An isoleucine on a β-strand, lying close to a leucine on a neighbouring helix, gives this site a greasy foothold among its lysines and small alanines. The target is a bacterial GYD domain-containing protein, and the binder is an antibody Fv. All structures and binding effects here are computed estimates that await experimental confirmation.

The target sequence is: MANYVVLMKMTPEGAKNLKDAPKRLAKYNEILAAEGAKITAAYATLGQYDFVAVIEGPEDFAKVAKCSAAISMLGALSTQTMPAMPVTDFFKVVAEI

The starting binder is: VH: EVKLDETGGGLVQPGRPMKLSCVASGFLAFLYYNNWVRQSPEKGLEWVAQIDHIGDDGETYYSDSVKGRFTISRDDSKSSVYLQMNNLRAEDMGIYYCTSENSYPAYWGQGTLVTVSA VL: DVVMTQTPLSLPVSLGDQASISCRSSQSLLDDKGDNALHWYLQKPGQSPKLLIYKATNRASGVPDRFSGSGSGTDFTLKISRVEAEDLGVYFCSQYLQLPYTFGGGTKLEIK

Predicted structure:
């Protein structure tokens, strides 16, 4: 299992129908769960991005790509997915150098 | 790590109220159906109440045995689910589990014991 | 309400035996996606139920491959190919097709 930080921007379609966002988020959760992933934190943000989520999911790139593609095909979000780790795990990695 | 932690159980007299709390960590509980399920020797496992995920406006549902007496609620900022139990009866006795599910996964807490005794 | 009938109520075994547990629902558990809305749980002494099998046939994460679920519609079976000591406890089936969610009465898997 690995962590991912996902930065999201609304597409014009997503912004126009923003009142649907709770239903869309529930659908995204279903898509992620089908591949063994779960959302562990989510925020609406102001600035360059509109939402940020932290996701725990499989390391299998095909599964990550499948989730990213399926969510993008729903048309409301443009996403950037960054593999991540807890900062304390990163400190352990550094300690081994 | 996913965890559901129930608290608030204990001994209560018939007719009195009690409130159970469940704190979720490691996932966002409002994205799941959140339930209370109880277990007793007489009836086994028995679903009690549900609050829907945020996509279905958090609608609430109750078993017939508790309708009008119990209220399920959720505080999303605290990742918490509650069960307010009013007018408790002997038949409400048992271990109460908090669950979070959406077909799969299905998470269960460790349970909190409710004892109803005069 | 959907009635869940589970047999046997008690299943004595020797370690290494195959075990088979039956669950029958009073109505079909197939949903509109073609999935069976049935779970299997194991409750070990002093613990809460743990999910073993979801959607009738899929092993939950971390569940050994000696556990298998089969069946569809109204008739479902949980099989354990070689029983180990850690498998002892009470097994429940559960439907989540409709509220109220309902559970089988349990099958106690125990040593002969």
């Amino acid at each position: 299992m690995a962590n991912y930080v996902v930065l999201m921007k609304m597409t014009p379609e997503g912004a126009k129908n923003l009142k649907d966002a709770p239903k869309r988020l529930a659908k995204y959760n279903e898509i992620l769960a089908a591949e063994g992933a779960k959302i562990t934190a989510a925020y609406a943000t102001l600035g360059q991005y509109d939402f940020v989520a932290v996701i725990e999911g499989p390391e299998d790139f095909a599964k990550v790509a499948k989730c990213s593609a399926a969510i993008s095909m729903l048309g409301a979000l443009s996403t950037q997915t960054m593999p991540a780790m807890p900062v304390t795990d990163f400190f352990k990695v550094v300690a081994e150098i | 790590e996913v965890k559901l932690d129930e608290t608030g159980g204990g001994l209560v007299q018939p007719g009195r109220p009690m409130k159970l709390s469940c704190v979720a960590s490691g996932f966002l509980a409002f994205l799941y159906y959140n339930n209370w399920v109880r277990q007793s020797p007489e009836k086994g496992l028995e679903w009690v109440a549900q609050i829907d995920h945020i996509g279905d406006d958090g609608e609430t549902y109750y078993s017939d045995s508790v309708k009008g007496r119990f209220t399920i609620s959720r505080d999303d900022s605290k990742s918490s689910v509650y069960l307010q139990m009013n007018n408790l009866r002997a038949e409400d006795m048992g271990i109460y589990y908090c669950t979070s599910e959406n077909s799969y996964p299905a998470y269960w807490g460790q349970g909190t014991l409710v004892t109803v005794s005069a | 309400d959907v009635v869940m009938t589970q047999t046997p109520l008690s299943l004595p075994v020797s370690l290494g035996d195959q075990a088979s547990i039956s669950c029958r629902s009073s109505q079909s558990l197939l949903d509109d996606k073609g999935d069976n809305a049935l779970h299997w749980y194991l409750q070990k002494p002093g613990q809460s139920p743990k999910l073993l099998i979801y959607k009738a046939t899929n092993r939950a994460s971390g569940v050994p491959d000696r556990f298998s679920g089969s069946g569809s519609g109204t008739d479902f079976t949980l099989k354990i190919s070689r029983v180990e000591a850690e498998d002892l406890g009470v097994y429940f089936c559960s439907q989540y097709l409709q509220l109220p969610y309902t559970f089988g009465g349990g099958t106690k898997l125990e040593i002969k």

Numbering runs sequentially along each chain, without an antibody numbering scheme. The site spans helical target residues from Pro22 to Ala34 and strand residues Lys38 to Ala42. At the start, heavy-chain Val2 rests against target Lys38, and heavy-chain Leu28 covers Ile39, Thr40 and Ala41. Heavy-chain Leu31 and Gly55 reach the helix.

## Design 1: heavy-chain F30Y, L31F and G55H

In CDR-H1, Phe30 grazes target Leu25, while Leu31 packs against Leu25, Asn29 and Ile39, with a backbone hydrogen bond to Asn29. In CDR-H2, Gly55 hydrogen-bonds through its backbone to target Lys23. Upon these three mutations, the complex is predicted to form far less readily. No reliable pose emerges. All three side chains grow, so crowding is plausible, but none can be singled out.

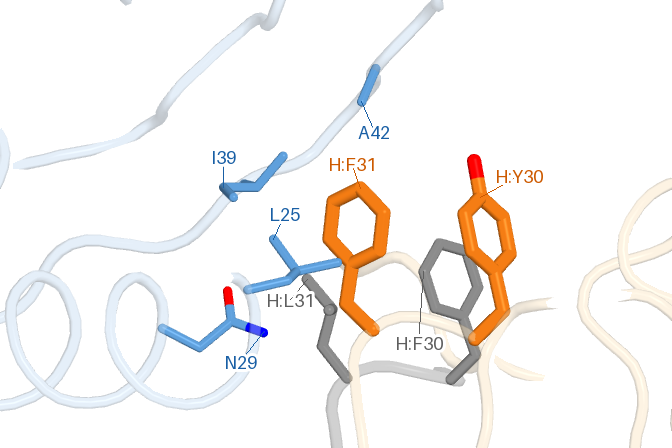
Heavy-chain L31F and F30Y, with old side chains gray, new ones orange, and target Leu25, Asn29, Ile39 and Ala42 blue. Dashes in these pictures mark polar contacts in a single prediction; a bond that most other predictions lack is treated as absent in the text.

## Design 2: heavy-chain G55V

This mutation puts a branched side chain on the glycine bonded to target Lys23. Carrying it, the binder is impaired in predicted binding relative to the running best. Val55 packs against Lys23, but the hydrogen bond disappears. Heavy-chain Phe30 settles onto target Leu25, while heavy-chain Leu28 loses Thr40 and Leu31 loses both Ile39 and its bond to Asn29. The disturbance seems to spread between loops.

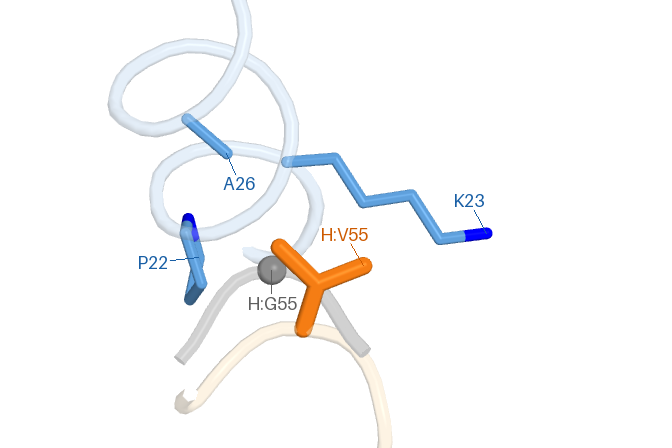
Heavy-chain G55V beside target Pro22, Lys23 and Ala26.

## Design 3: heavy-chain L31F

Consider replacing only the leucine that bridges target Leu25, Asn29 and Ile39. The predicted affinity is sharply lowered. Phe31 reaches the same three residues but lacks the backbone bond to Asn29. A rigid ring probably fits this spot less well than leucine, although both are hydrophobic.

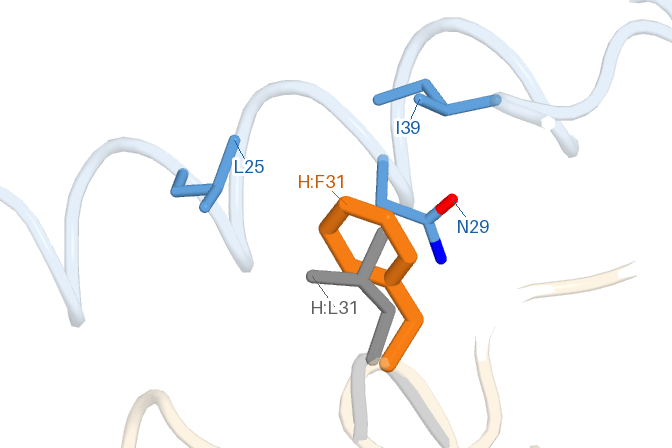
Heavy-chain L31F among target Leu25, Asn29 and Ile39.

## Design 4: heavy-chain G55S

Serine adds a small polar group where glycine bonds to target Lys23. With G55S, the modelled association seems to deteriorate. Ser55 keeps no steady hold on the target. Since serine and valine both cost something, the loop may need glycine's backbone freedom or its lack of bulk.

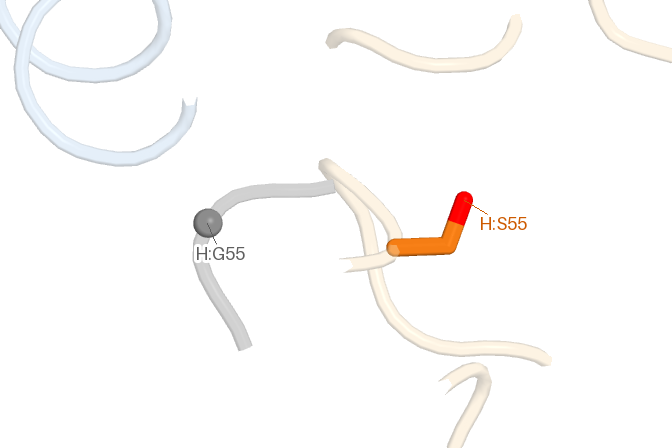
Heavy-chain G55S, with the old binder laid onto the new pose and no target residue close enough to draw.

## Design 5: heavy-chain L31H, I54L and G55A

Ile54 brushes target Pro22, while Leu31 and Gly55 hold their contacts around Asn29 and Lys23. Upon these mutations, the complex is expected to form much less readily. The pose is too uncertain to read. Two positions already seen to be sensitive change together, so we learn little about I54L.

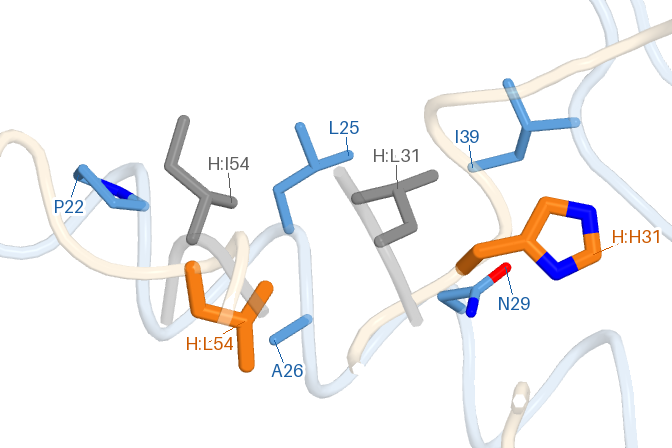
Heavy-chain L31H and I54L, laid onto the earlier pose near target Pro22, Leu25, Asn29 and Ile39.

## Design 6: heavy-chain P105E

Pro105, in CDR-H3, only skims target Ala33. Carrying P105E, the binder is improved in predicted binding and becomes the running best. Glu105 packs against Ala33, and heavy-chain Tyr104 now covers Ala33 and Ala34, although heavy-chain Leu31 loses its bond to Asn29. No salt bridge appears. Removing proline's constraint may let the loop settle on the flat alanine patch.

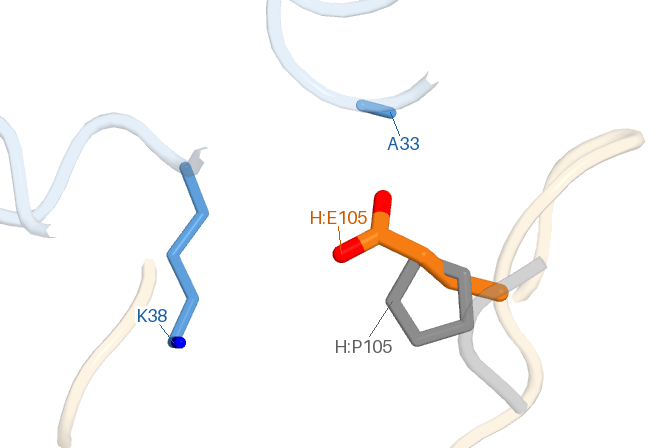
Heavy-chain P105E near target Ala33 and Lys38.

## Design 7: heavy-chain F30Y, H53N and A106S

Consider mutating all three heavy-chain loops. Phe30 grazes target Leu25, His53 rests on Ala26, and Ala106 has no steady partner. Relative to the running best, predicted affinity is raised, and all three mutations are carried forward.

Tyr30 lightly touches target Leu25 and Ala42, Asn53 only brushes Ala26, and Ser106 stays uninvolved. Heavy-chain Glu105 loses its packing on Ala33, but Ser103 gains two hydrogen bonds to target Glu30, one involving backbone. Serine is a natural donor for a carboxylate, and these bonds may explain the gain, though no single mutation can claim it.

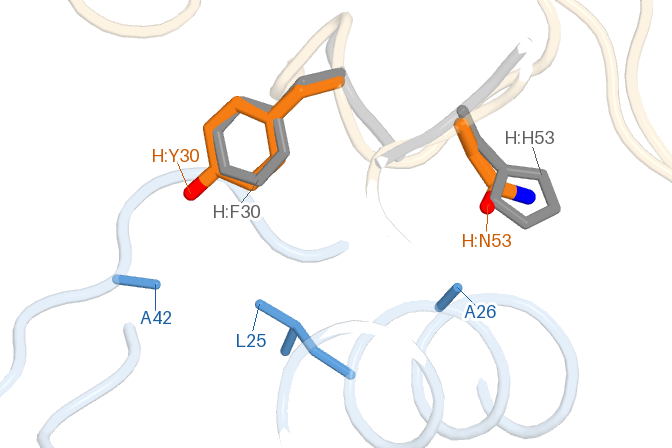
Heavy-chain F30Y and H53N near target Leu25, Ala26 and Ala42.

## Design 8: heavy-chain D52A

Asp52, in CDR-H2, makes no lasting target contact. With D52A, the computed association seems to improve, giving a new running best. Ala52 makes no lasting contact either, so contacts do not explain the gain. Removing the charge might help the loop's own conformation.

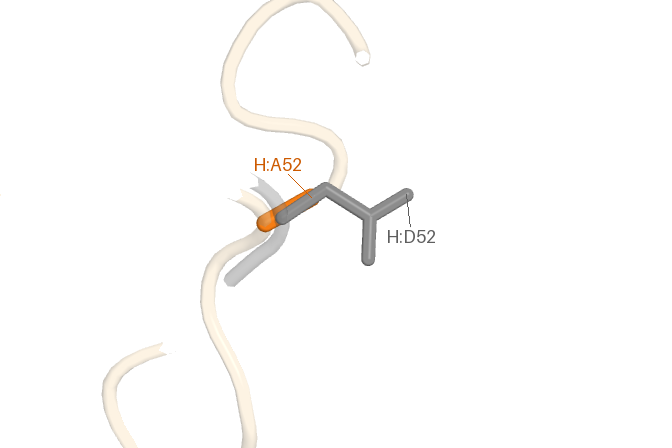
Heavy-chain D52A, with no target residue close enough to draw.

## Design 9: heavy-chain N53F

Asn53 sits at the edge of contact with target Ala26. Upon N53F, the complex is predicted to form far less readily. Phe53 packs against Ala26, and heavy-chain Glu105 regains Ala33. However, heavy-chain Ser103 loses both bonds to Glu30, and Leu31 loses the bond to Asn29 that it had recovered. The large nonpolar ring may push these polar partners out of alignment.

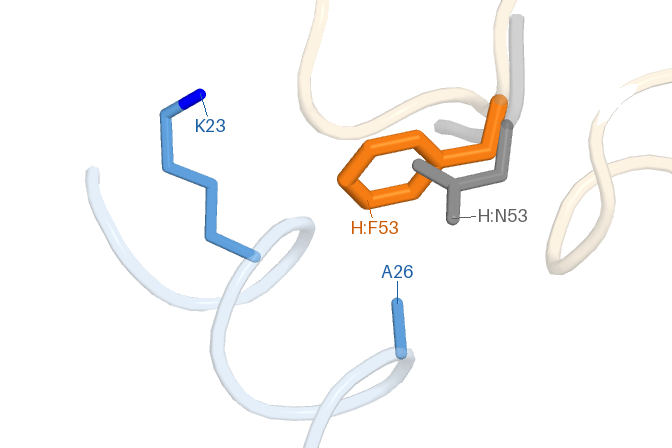
Heavy-chain N53F beside target Lys23 and Ala26.

## Design 10: heavy-chain G26L, L31V and G55Q

Gly26, in CDR-H1, skims target Lys38 and Thr40. Leu31 bridges helix and strand, and Gly55 bonds to Lys23. Carrying these mutations, the binder is severely impaired in predicted binding.

The pose shifts. Leu26 has no steady partner, Val31 exchanges target Ile39 for Ala26, and Gln55 rests on Ala26 too, with both residues' hydrogen bonds gone. Heavy-chain Phe27, Tyr30 and Ile54 gain packing, but Leu28 leaves target Thr40 and Ala41, and Ser103 loses its backbone bond to Glu30. The new contacts apparently cannot replace the original grip.

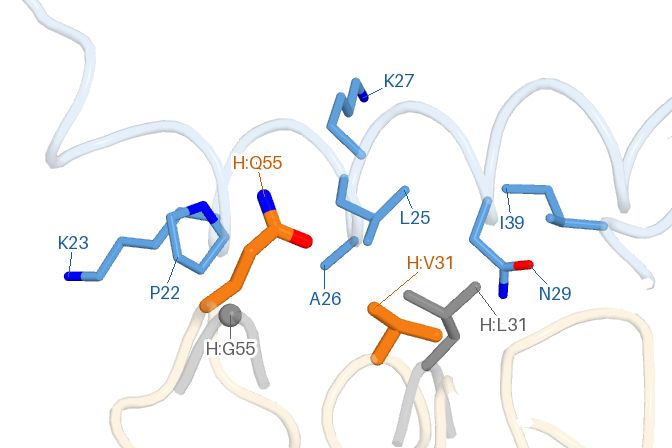
Heavy-chain L31V and G55Q near target Lys23, Leu25, Ala26, Asn29 and Ile39.

## Design 11: heavy-chain G26L, G55A and Y107Q

Consider changing the glycines beside target Thr40 and Lys23 together with Tyr107, which grazes Lys38. Predicted affinity is greatly lowered. Leu26 and Gln107 keep the old light contacts, and Ala55 retains the bond to Lys23 while adding packing. The contacts offer no explanation, though losing two glycines could strain the loops.

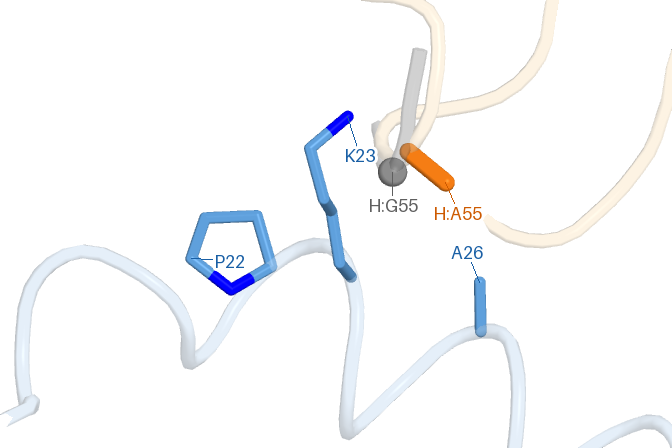
Heavy-chain G55A beside target Pro22, Lys23 and Ala26.

## Design 12: heavy-chain N102G

Asn102, in CDR-H3, lightly touches target Asn29, Glu30 and Ala33. With N102G, the modelled association seems to hold, and the running best stands. Gly102 has no steady contact, heavy-chain Ile54 loses its packing on target Pro22, and Ser103 keeps only one bond to Glu30. The asparagine side chain appears dispensable.

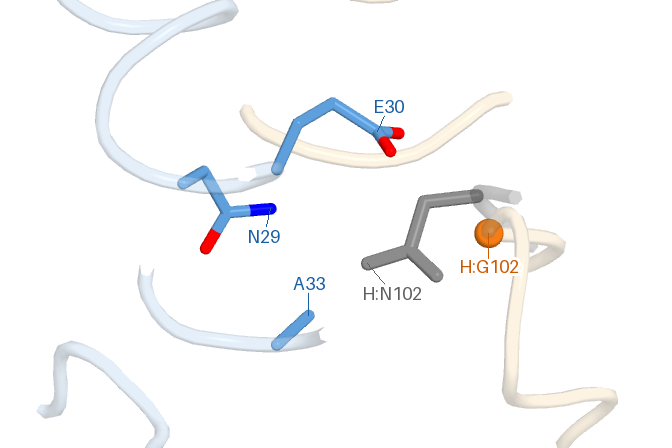
Heavy-chain N102G near target Asn29, Glu30 and Ala33.

## Design 13: heavy-chain N102P

The same asparagine, bordering target Glu30, now becomes proline. Upon N102P, the complex is expected to form less readily. Pro102 also lacks steady contact, but this time neighbouring Ser103 loses both bonds to Glu30. Proline's restricted backbone probably turns the serine away, whereas glycine lets it stay partly engaged.

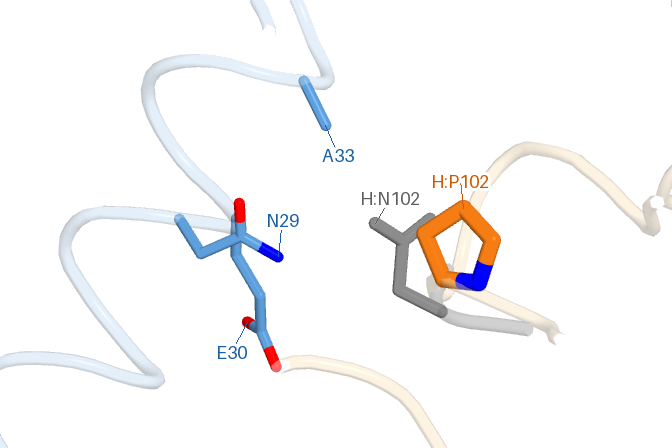
Heavy-chain N102P near target Asn29, Glu30 and Ala33.

## Design 14: light-chain L30V

Leu30, in CDR-L1, has no steady target partner. Carrying L30V, the binder is essentially unchanged in predicted binding, and the mutation is not kept. Val30 also stays clear of the target, consistent with a neutral, conservative swap.

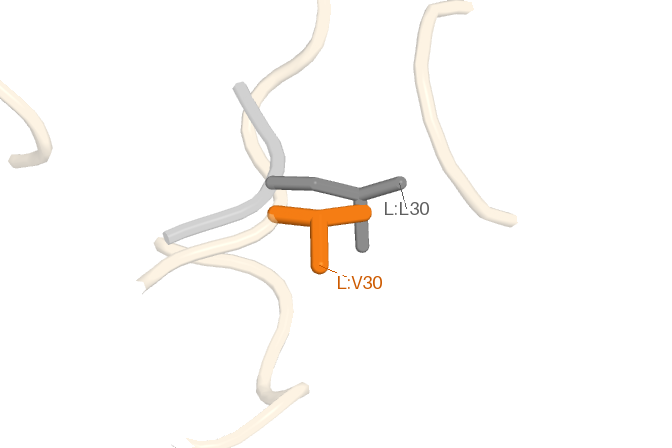
Light-chain L30V, with no target residue close enough to draw.

## Design 15: heavy-chain L31F, Y32N and Y104W

Consider mutating Leu31 at target Leu25, Asn29 and Ile39, Tyr32 at the fringe of Asn29 and Lys38, and Tyr104 over Ala33 and Ala34. Predicted affinity is lowered substantially, and no dependable pose results. L31F was costly alone and could account for this, leaving the other two mutations unjudged.

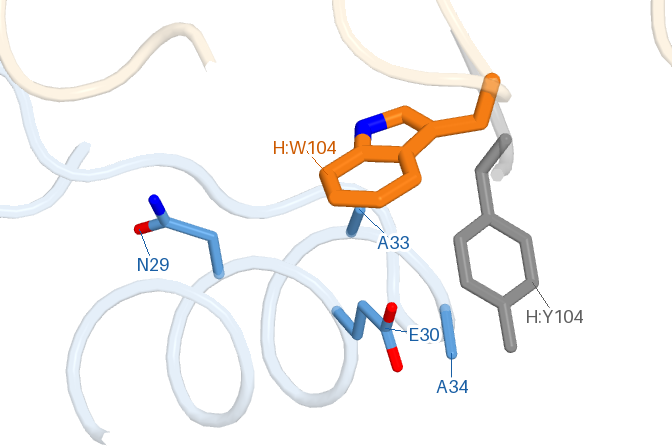
Heavy-chain Y104W near target Asn29, Glu30, Ala33 and Ala34.

## Design 16: heavy-chain G26S

Here the glycine skimming target Lys38 and Thr40 changes alone. With G26S, the computed association seems to deteriorate sharply. Ser26 keeps those light contacts, and heavy-chain Asn102 and Glu105 gain packing on Glu30 and Ala33, but Val2 loses Lys38. Both leucine-containing variants at this position also fared poorly, so glycine may permit a turn that other residues strain.

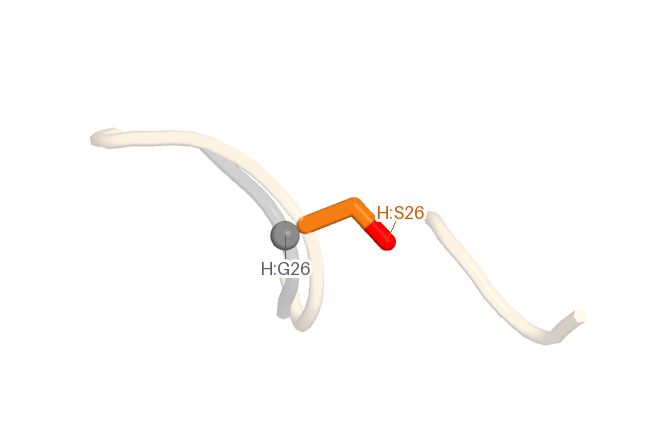
Heavy-chain G26S, with no target residue close enough to draw.

## The resulting binder

Design 8 is the overall best, carrying heavy-chain F30Y, D52A, H53N, P105E and A106S. It is predicted to bind far better than the start, with a confidently modelled interface.

Its sequence is: VH: EVKLDETGGGLVQPGRPMKLSCVASGFLAYLYYNNWVRQSPEKGLEWVAQIANIGDDGETYYSDSVKGRFTISRDDSKSSVYLQMNNLRAEDMGIYYCTSENSYESYWGQGTLVTVSA VL: DVVMTQTPLSLPVSLGDQASISCRSSQSLLDDKGDNALHWYLQKPGQSPKLLIYKATNRASGVPDRFSGSGSGTDFTLKISRVEAEDLGVYFCSQYLQLPYTFGGGTKLEIK

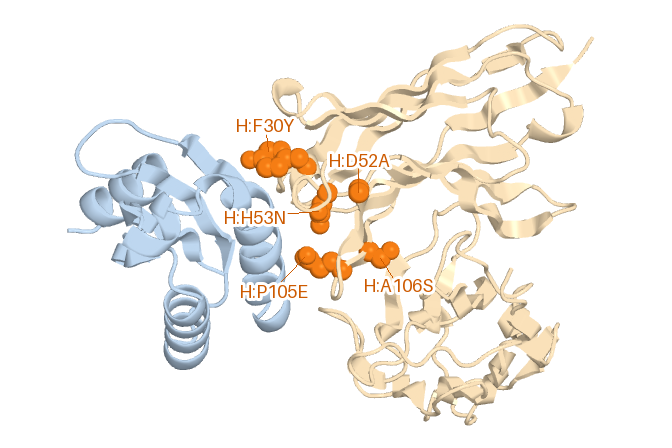
The final complex, with the target pale blue, the binder pale orange, and mutated side chains as orange spheres.

## What this target wants

The predictions favor an aliphatic grip across strand and helix. Heavy-chain Val2 meets target Lys38, Leu28 covers Ile39 to Ala41, and Leu31 joins Leu25, Asn29 and Ile39. Of these, only Leu31 is varied, and every design replacing it fares much worse.

Along the helix, they favor heavy-chain Ile54 on target Pro22, with Gly55 hydrogen-bonded and acidic Asp56 salt-bridged to Lys23. Farther along, a small donor, heavy-chain Ser103, suits target Glu30, and an aromatic, Tyr104, covers Ala33 and Ala34. Light-chain Lys33 lies near target Lys27, a possible repulsion that remains untested.

On the heavy chain, the predictions favor keeping glycine at 26 and 55, choosing alanine over aspartate at 52, and avoiding phenylalanine at 31 and 53 and proline at 102 and 105. Extra packing is seldom worth the loss of an established hydrogen bond unless, as with P105E, a whole loop seems to seat itself better.